User: What is the target, and where does the binder sit?

Reply: It is a pyridoxamine 5'-phosphate oxidase N-terminal domain-containing protein, possibly just one domain of it. The site combines nonpolar strand residues with loops rich in arginine and serine. All structures and binding outcomes here are computational estimates, not measurements.

User: Here is the target: MATHSTDPGAPDPRYLSFWRERHLCTLTTLRPDGSPHVVPVGVTYDPGARLARVIASRSSRKVRHVLAAGPEGARVAVCQVDGPRWATLEGRAFVRDDPERVAEAVRRYAERYGRTPGPNPARVVVEIELTRAMGSRIR

And the starting minibinder: SKIVELLESILKEAGISSDDIDSLGSFQFLASKLKKAMINKGYDESSKELDFLAEDIVMDLVDYYEEVKNGGKLSEANNGFSEEEVISLLASI

Folding the sequences together gives this model.
């Protein structure tokens, strides 16, 4: 089983295309005791900004885990799997709640997933500053 | 809340801890049950859009549950279903 790495700021076009298809993803965060917590999420990948984005409610455990990591950000990974095809983005995550960043994340989510989420006053965005991109060879 | 009561009842009956509502297993279980409930109400079983809608509703329900349990503000279900419709779907599970 071969792992293929790529620059998260300049991915192979087929790798990027896979992230534009609608797939449920997972987000891994670390609990305060260092143990992993893995939950389903939607992800949008923005290579030009070297970001991935996860919209979430402020009170969710994934958001609380990111906040608990402090100002240097939380080590996280997002992953999607479709049979033999898989892709992982890794980086450091930060919680953003300013309206402009949340609105951008919602627009990107709607583009990938084909639905605009309804109003949610508790919505924040987990912005992941990407350091690694990997996966299977995508055809 | 009625939605929280229904979710906890559904999870308990399935042997799933409500603490695990955000797990992949809980998501897949709820999405499957919700899809079946929607089919029973006349939605097209072969529609890819039905799969996506069920997943979207579950994502909203998990967010809603977490906000209620942690004292946050309630999110609105905005996937084409009113609160009453969501309650009706959950109650039929």
């Amino acid at each position: 089983m071969a792992t293929h790495s790529t620059d998260p700021g300049a991915p192979d076009p087929r790798y990027l295309s896979f992230w534009r298809e609608r797939h449920l993803c997972t987000l891994t965060t670390l609990r305060p005791d260092g143990s992993p917590h893995v939950v389903p999420v939607g992800v949008t990948y923005d290579p030009g900004a070297r970001l991935a984005r996860v919209i979430a409610s402020r009170s969710s455990r994934k958001v609380r885990h990111v906040l608990a990591a402090g100002p240097e950000g939380a080590r996280v990974a997002v992953c999607q799997v479709d049979g033999p095809r898989w892709a992982t983005l890794e980086g450091r995550a930060f919680v953003r709640d300013d309206p402009e960043r949340v609105a951008e994340a919602v627009r990107r989510y709607a583009e990938r997933y084909g639905r605009t989420p309804g109003p949610n006053p508790a919505r924040v965005v987990v912005e992941i500053e990407l350091t690694r991109a990997m996966g299977s060879r995508i055809r | 809340s009625k939605i929280v009561e229904l979710l906890e009842s559904i999870l308990k009956e399935a042997g799933i801890s409500s603490d695990d509502i955000d797990s992949l297993g809980s998501f897949q279980f709820l999405a499957s049950k919700l899809k079946k409930a929607m089919i029973n109400k006349g939605y097209d079983e072969s529609s890819k859009e039905l799969d996506f809608l069920a997943e979207d509703i579950v994502m909203d329900l998990v967010d809603y549950y977490e906000e209620v349990k942690n004292g946050g503000k309630l999110s609105e279900a905005n996937n084409g279903f009113s609160e009453e419709e969501v309650i009706s779907l959950l109650a039929s599970i």

The first step changes the binder with F27L and E67A. What happens?

Reply: Predicted binding is greatly reduced. Binder F27 lies against target L24 and P40, while E67 hydrogen-bonds to the target's R58 backbone and S59. The variant cannot be placed reliably, and either loss could be responsible.

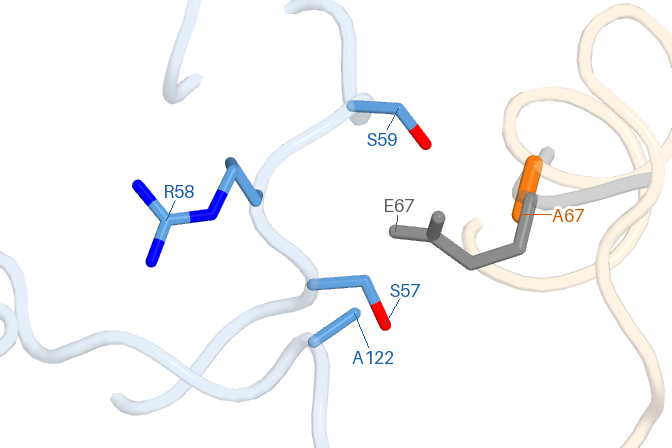
E67A near target S57, R58, S59 and A122, with the old side chain gray, the new orange and target residues blue. Only one of the repeated predictions is pictured each time, with dashes for its possible hydrogen bonds; a bond that most other predictions lack is treated as absent in the text.

User: What about L24V and D60E?

Reply: The pair is predicted to be beneficial and becomes the reference. Binder residue 24 only grazes the target either way. In helix 3, the longer E60 trades a salt bridge with target R115 for a hydrogen bond to the G118 backbone. Extra reach may help, though neither change is isolated.

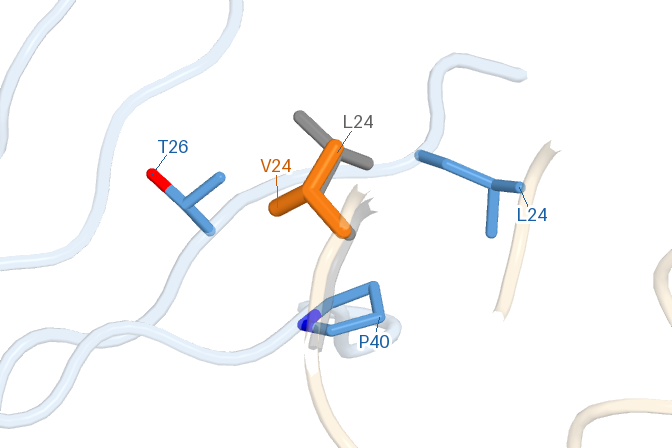
L24V beside target L24, T26 and P40.

User: And E49T, E55D and E66D?

Reply: This is a much poorer predicted binder. Residue 49 has no stable contact, but both shortened acids lose something: D55 the salt bridge to target R22, and D66 the hydrogen bond to the target's R61 backbone. Aspartate probably falls short.

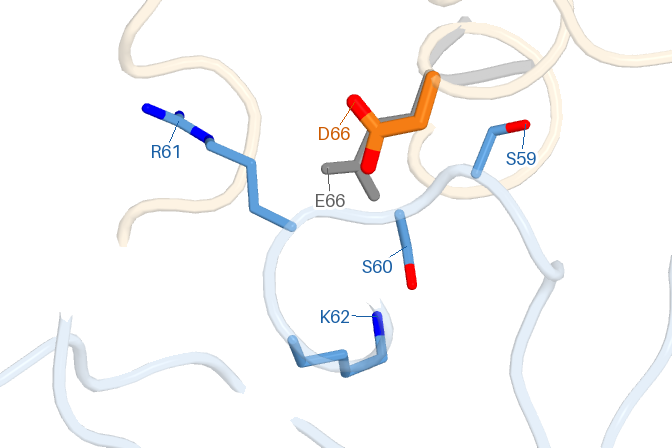
E66D with target S59, S60, R61 and K62.

User: How do F52S and E67A fare?

Reply: The predicted effect is strongly negative, with no dependable binding geometry. Serine removes the ring resting on target R22, and alanine again removes the carboxylate that engages the target's serine loop.

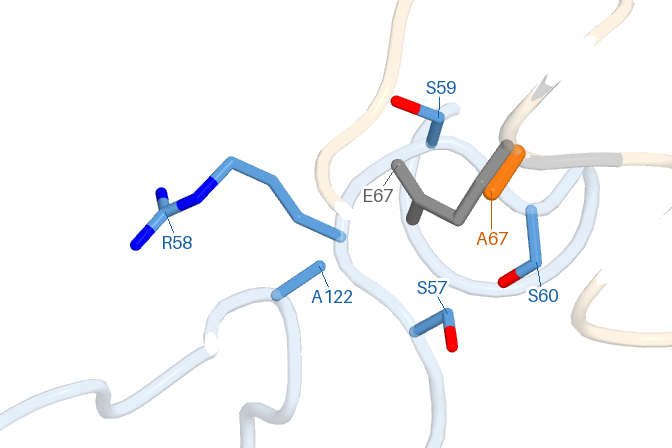
E67A laid onto the earlier pose, near target S57 through S60 and A122.

User: Next, L53Q, E66D and N78L?

Reply: Predicted binding is reduced. Q53 still lies along target R115, and L78 loses a faint contact with target G118. D66 again misses the target's R61 backbone, suggesting that length matters there, and E60's bond to G118 also disappears.

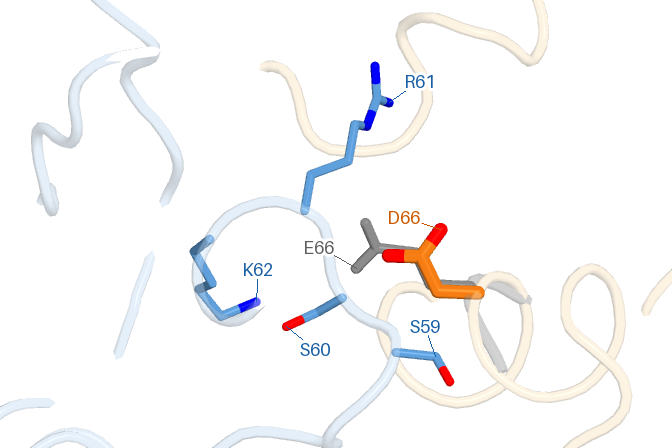
E66D beside target S59 through K62.

User: What do D19G, F27M and E60K do?

Reply: They are predicted to be highly deleterious, leaving the complex uncertain. D19 bonds to target R61 through its backbone, which glycine might loosen. Methionine replaces the ring over target L24 and P40, and lysine brings positive charge toward an arginine-rich surface.

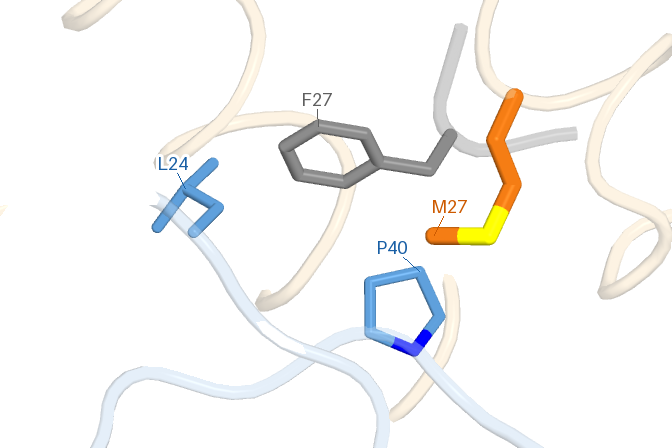
F27M with target L24 and P40.

User: And F52L, D63I and E67R?

Reply: The variant is predicted to bind far more weakly and has no trustworthy placement. Besides losing the ring at target R22, it removes D63's salt bridge to target K62 and reverses the charge facing target S59. These helix 3 acids plausibly anchor the binder.

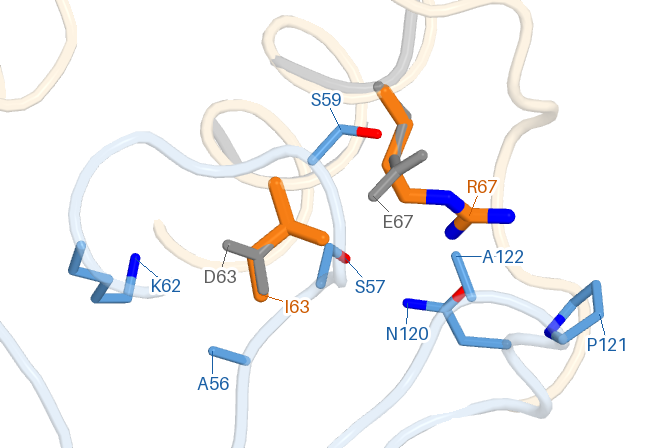
E67R and D63I laid onto the earlier pose, near target S57, S59, K62 and A122.

User: How about D44K, F52N and E66Q?

Reply: Predicted binding is improved, making this the reference. Where phenylalanine only rested against target R22, N52 adds side-chain and backbone hydrogen bonds. Q66 keeps glutamate's length and its bond to the target's R61 backbone, while K44 has no stable contact. N52 is a plausible contributor, although the changes come together.

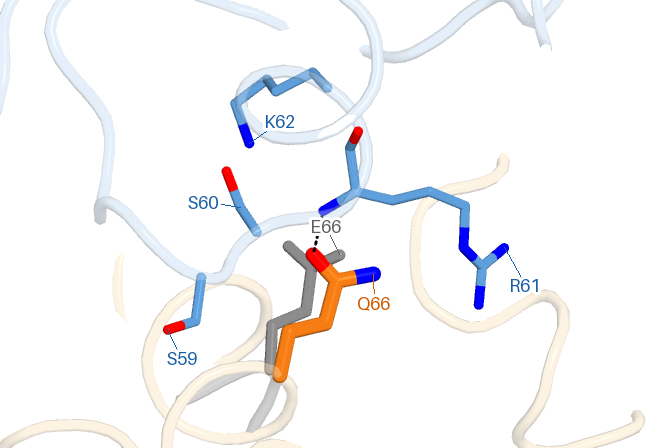
E66Q facing target S59 through K62.

User: What follows from M59W, D63Y and Q66D?

Reply: Predicted binding drops sharply, and no convincing complex emerges. Large rings replace M59, against target V41, and D63, which bonds to target S57 and K62. Crowding is possible, and residue 66 is shortened as well.

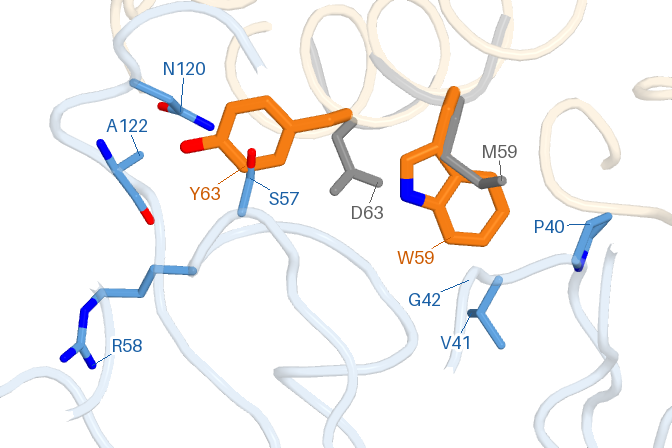
D63Y and M59W laid onto the earlier pose, near target P40, V41, S57 and R58.

User: And F27M, E55W and N70Q?

Reply: Together they make a much poorer predicted binder. M27 keeps target P40 but loses L24. W55 covers both, at the cost of the salt bridge to target R22, and Q70 touches target S59 without asparagine's bond to its backbone. Added nonpolar contact apparently fails to compensate.

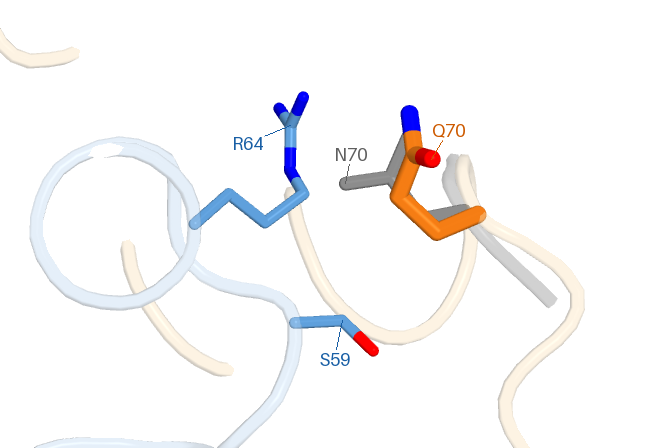
N70Q near target S59 and R64.

User: What about I16L, A77V and N79S?

Reply: These loop changes are predicted to be neutral, so the reference stands. Residues 16 and 77 form no lasting contacts. S79 stays against target P117 and exchanges contact with R115 for a hydrogen bond to the T116 backbone, seemingly an even trade.

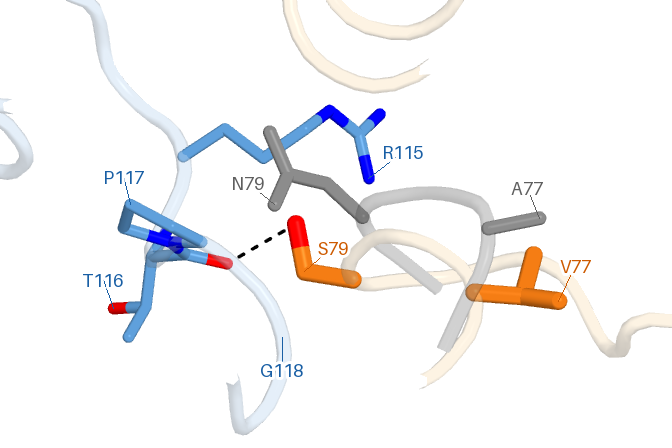
N79S and A77V by target R115 through G118.

User: Then N52Y, M59L and Q66E?

Reply: Predicted binding is essentially unchanged, and they are not kept. Y52 touches target R22 without hydrogen bonds, L59 shifts from target V41 to L24, and E66 adds a salt bridge to target R61. Gains and losses may cancel.

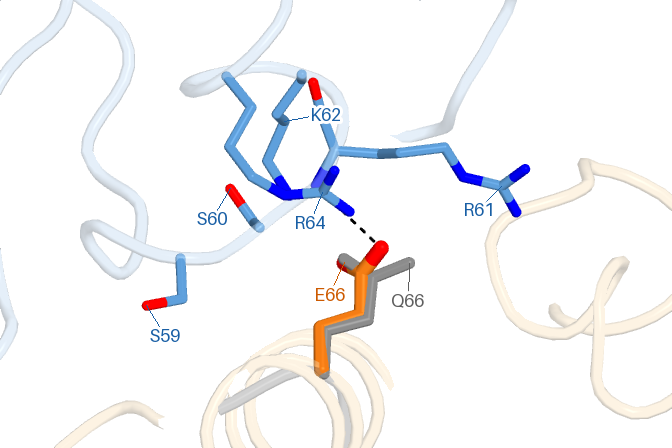
Q66E among target S59 through K62 and R64.

User: How do D22Y, N70Q and E76K do?

Reply: The predicted effect is severely negative, with the binder's position unresolved. In its loop, D22 hydrogen-bonds to target H37 and pairs with R61, a charge pairing tyrosine cannot offer. N70, bonded to the target's S59 backbone, also changes, whereas E76 hardly meets the target.

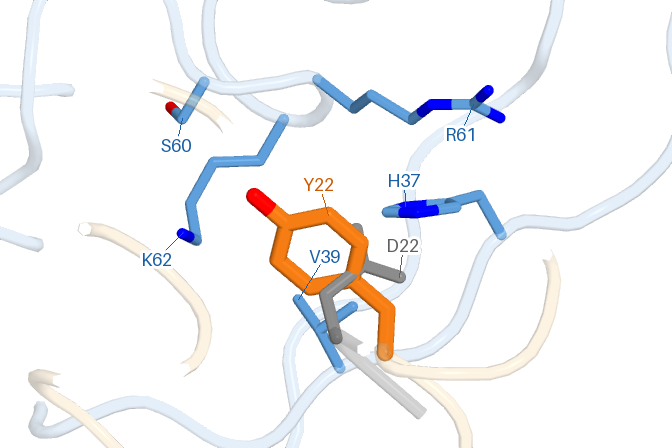
D22Y near target H37, V39 and R61.

User: And M59L, D63E and E76D?

Reply: The combination is predicted to be neutral and is set aside. E63 preserves the bonds to target S57 and K62, so either acid seems workable here. L59 meets target L24 and P40 instead of V41, and D76 loses a marginal contact.

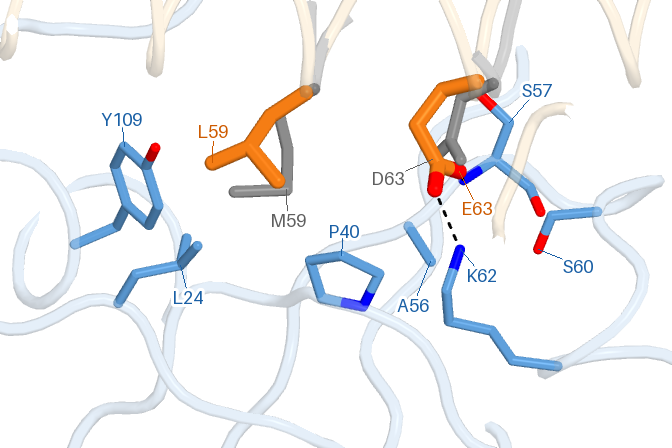
D63E and M59L with target L24, P40, A56, S57 and K62.

User: What about G25A, M59L and E76G?

Reply: This is a better predicted binder and the new reference. L59 now touches both target P40 and V41, a nonpolar patch suited to leucine, and E55 gains contact with target L24. Neither A25 nor G76 engages the target, though alanine may steady helix 2. M59L appears in neutral steps too, so it cannot take sole credit.

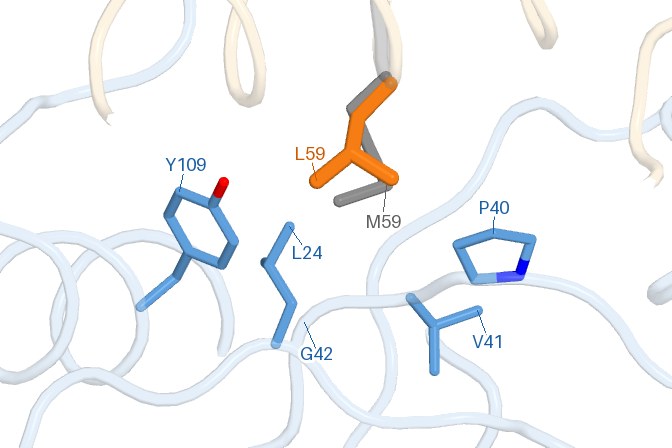
M59L against target L24, P40 and V41.

User: Next, D56Q, D63E and E67L?

Reply: Predicted binding is greatly reduced. Q56 hydrogen-bonds to target R22 but gives up salt bridges to R22 and R115. L67 leaves target S59 for N120, and E63 switches from target K62 to R123. Since D63E is tolerated in an earlier step, the removed acids are likelier causes.

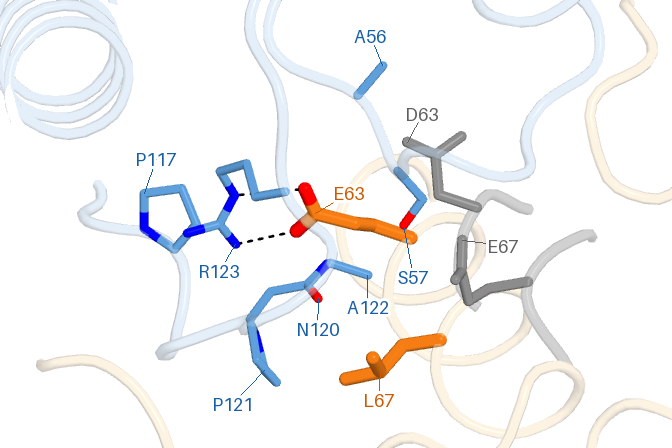
D63E and E67L near target S57, N120, A122 and R123.

User: And D22E, D63N and L74Y?

Reply: The design is predicted to bind much more weakly. E22 loses target H37 and pairs with K62 instead of R61. Uncharged N63 loses its bonds to target S57 and K62, and Y74 keeps target N120 but not P121. L59 also leaves its patch, suggesting a wider shift.

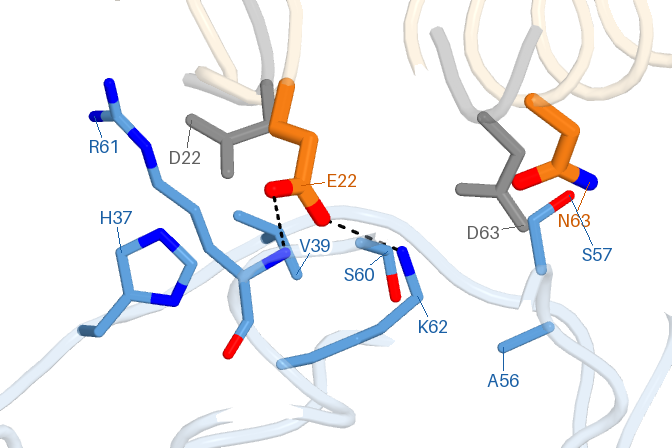
D22E and D63N with target H37, V39, S57, R61 and K62.

User: What happens with E60Q and Q66N?

Reply: They are predicted to be deleterious. In the current reference E60 forms a salt bridge with target R123, which glutamine gives up. N66, like aspartate, seems too short for the target's R61 backbone. L59 also loses target P40 and V41.

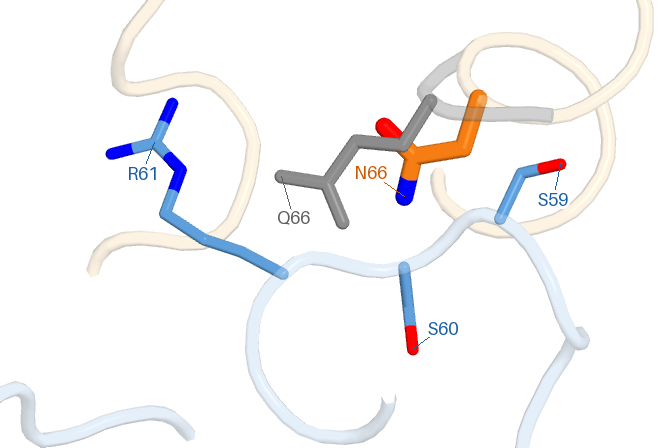
Q66N beside target S59, S60 and R61.

User: And N52H, Q66E and A77V?

Reply: The result is a poorer predicted binder. H52 touches target R22 without asparagine's hydrogen bonds, E66 retains its bond to target R61, and V77 has no stable contact. Y52 loses the same bonds in a neutral step, so the contacts do not fully explain this.

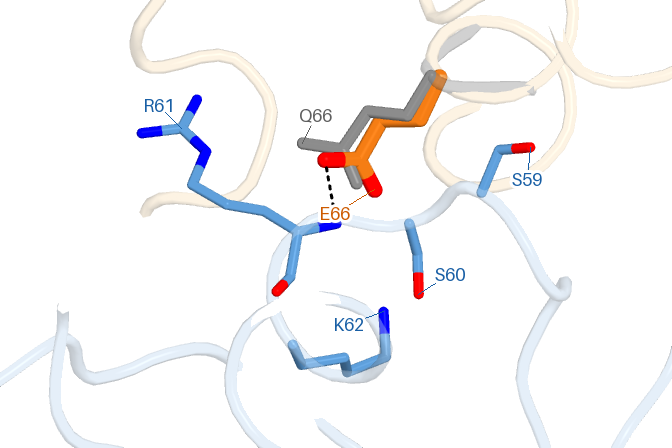
Q66E next to target S59 through K62.

User: Which design is best overall?

Reply: The reference carrying L24V, G25A, D44K, F52N, M59L, D60E, E66Q and E76G. It is a far better predicted binder than the start, with a confidently modelled interface.

Its sequence: SKIVELLESILKEAGISSDDIDSVASFQFLASKLKKAMINKGYKESSKELDNLAEDIVLELVDYYQEVKNGGKLSGANNGFSEEEVISLLASI

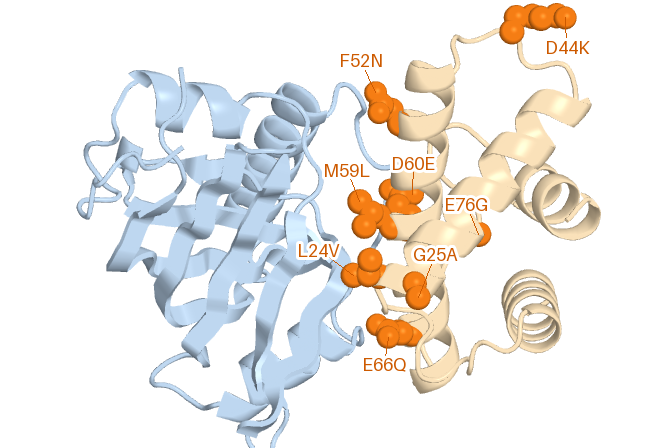
The final complex, with the target pale blue, the binder pale orange and side chains that differ from the start as orange spheres.

User: So what does this target want from a binder?

Reply: The predictions favor acids facing its positive charges: binder D22 at target R61 and H37, E55 at R22, D56 at R22 and R115, E60 at R123, and an acid at binder 63 for K62. The target's serine loop suits hydrogen-bonding partners, namely binder E67 and N70, with glutamine or glutamate at 66 to reach the R61 backbone. Binder F27 and L59 cover the nonpolar patch of target L24, P40 and V41, and binder N52 complements target R22.

Because the changes come in groups, individual roles remain inferences. Still, the predictions argue against neutralizing or reversing those acids, shortening binder residues 55 or 66, replacing F27, lengthening D22 or N70, and putting bulky rings at 22, 55, 59 or 63.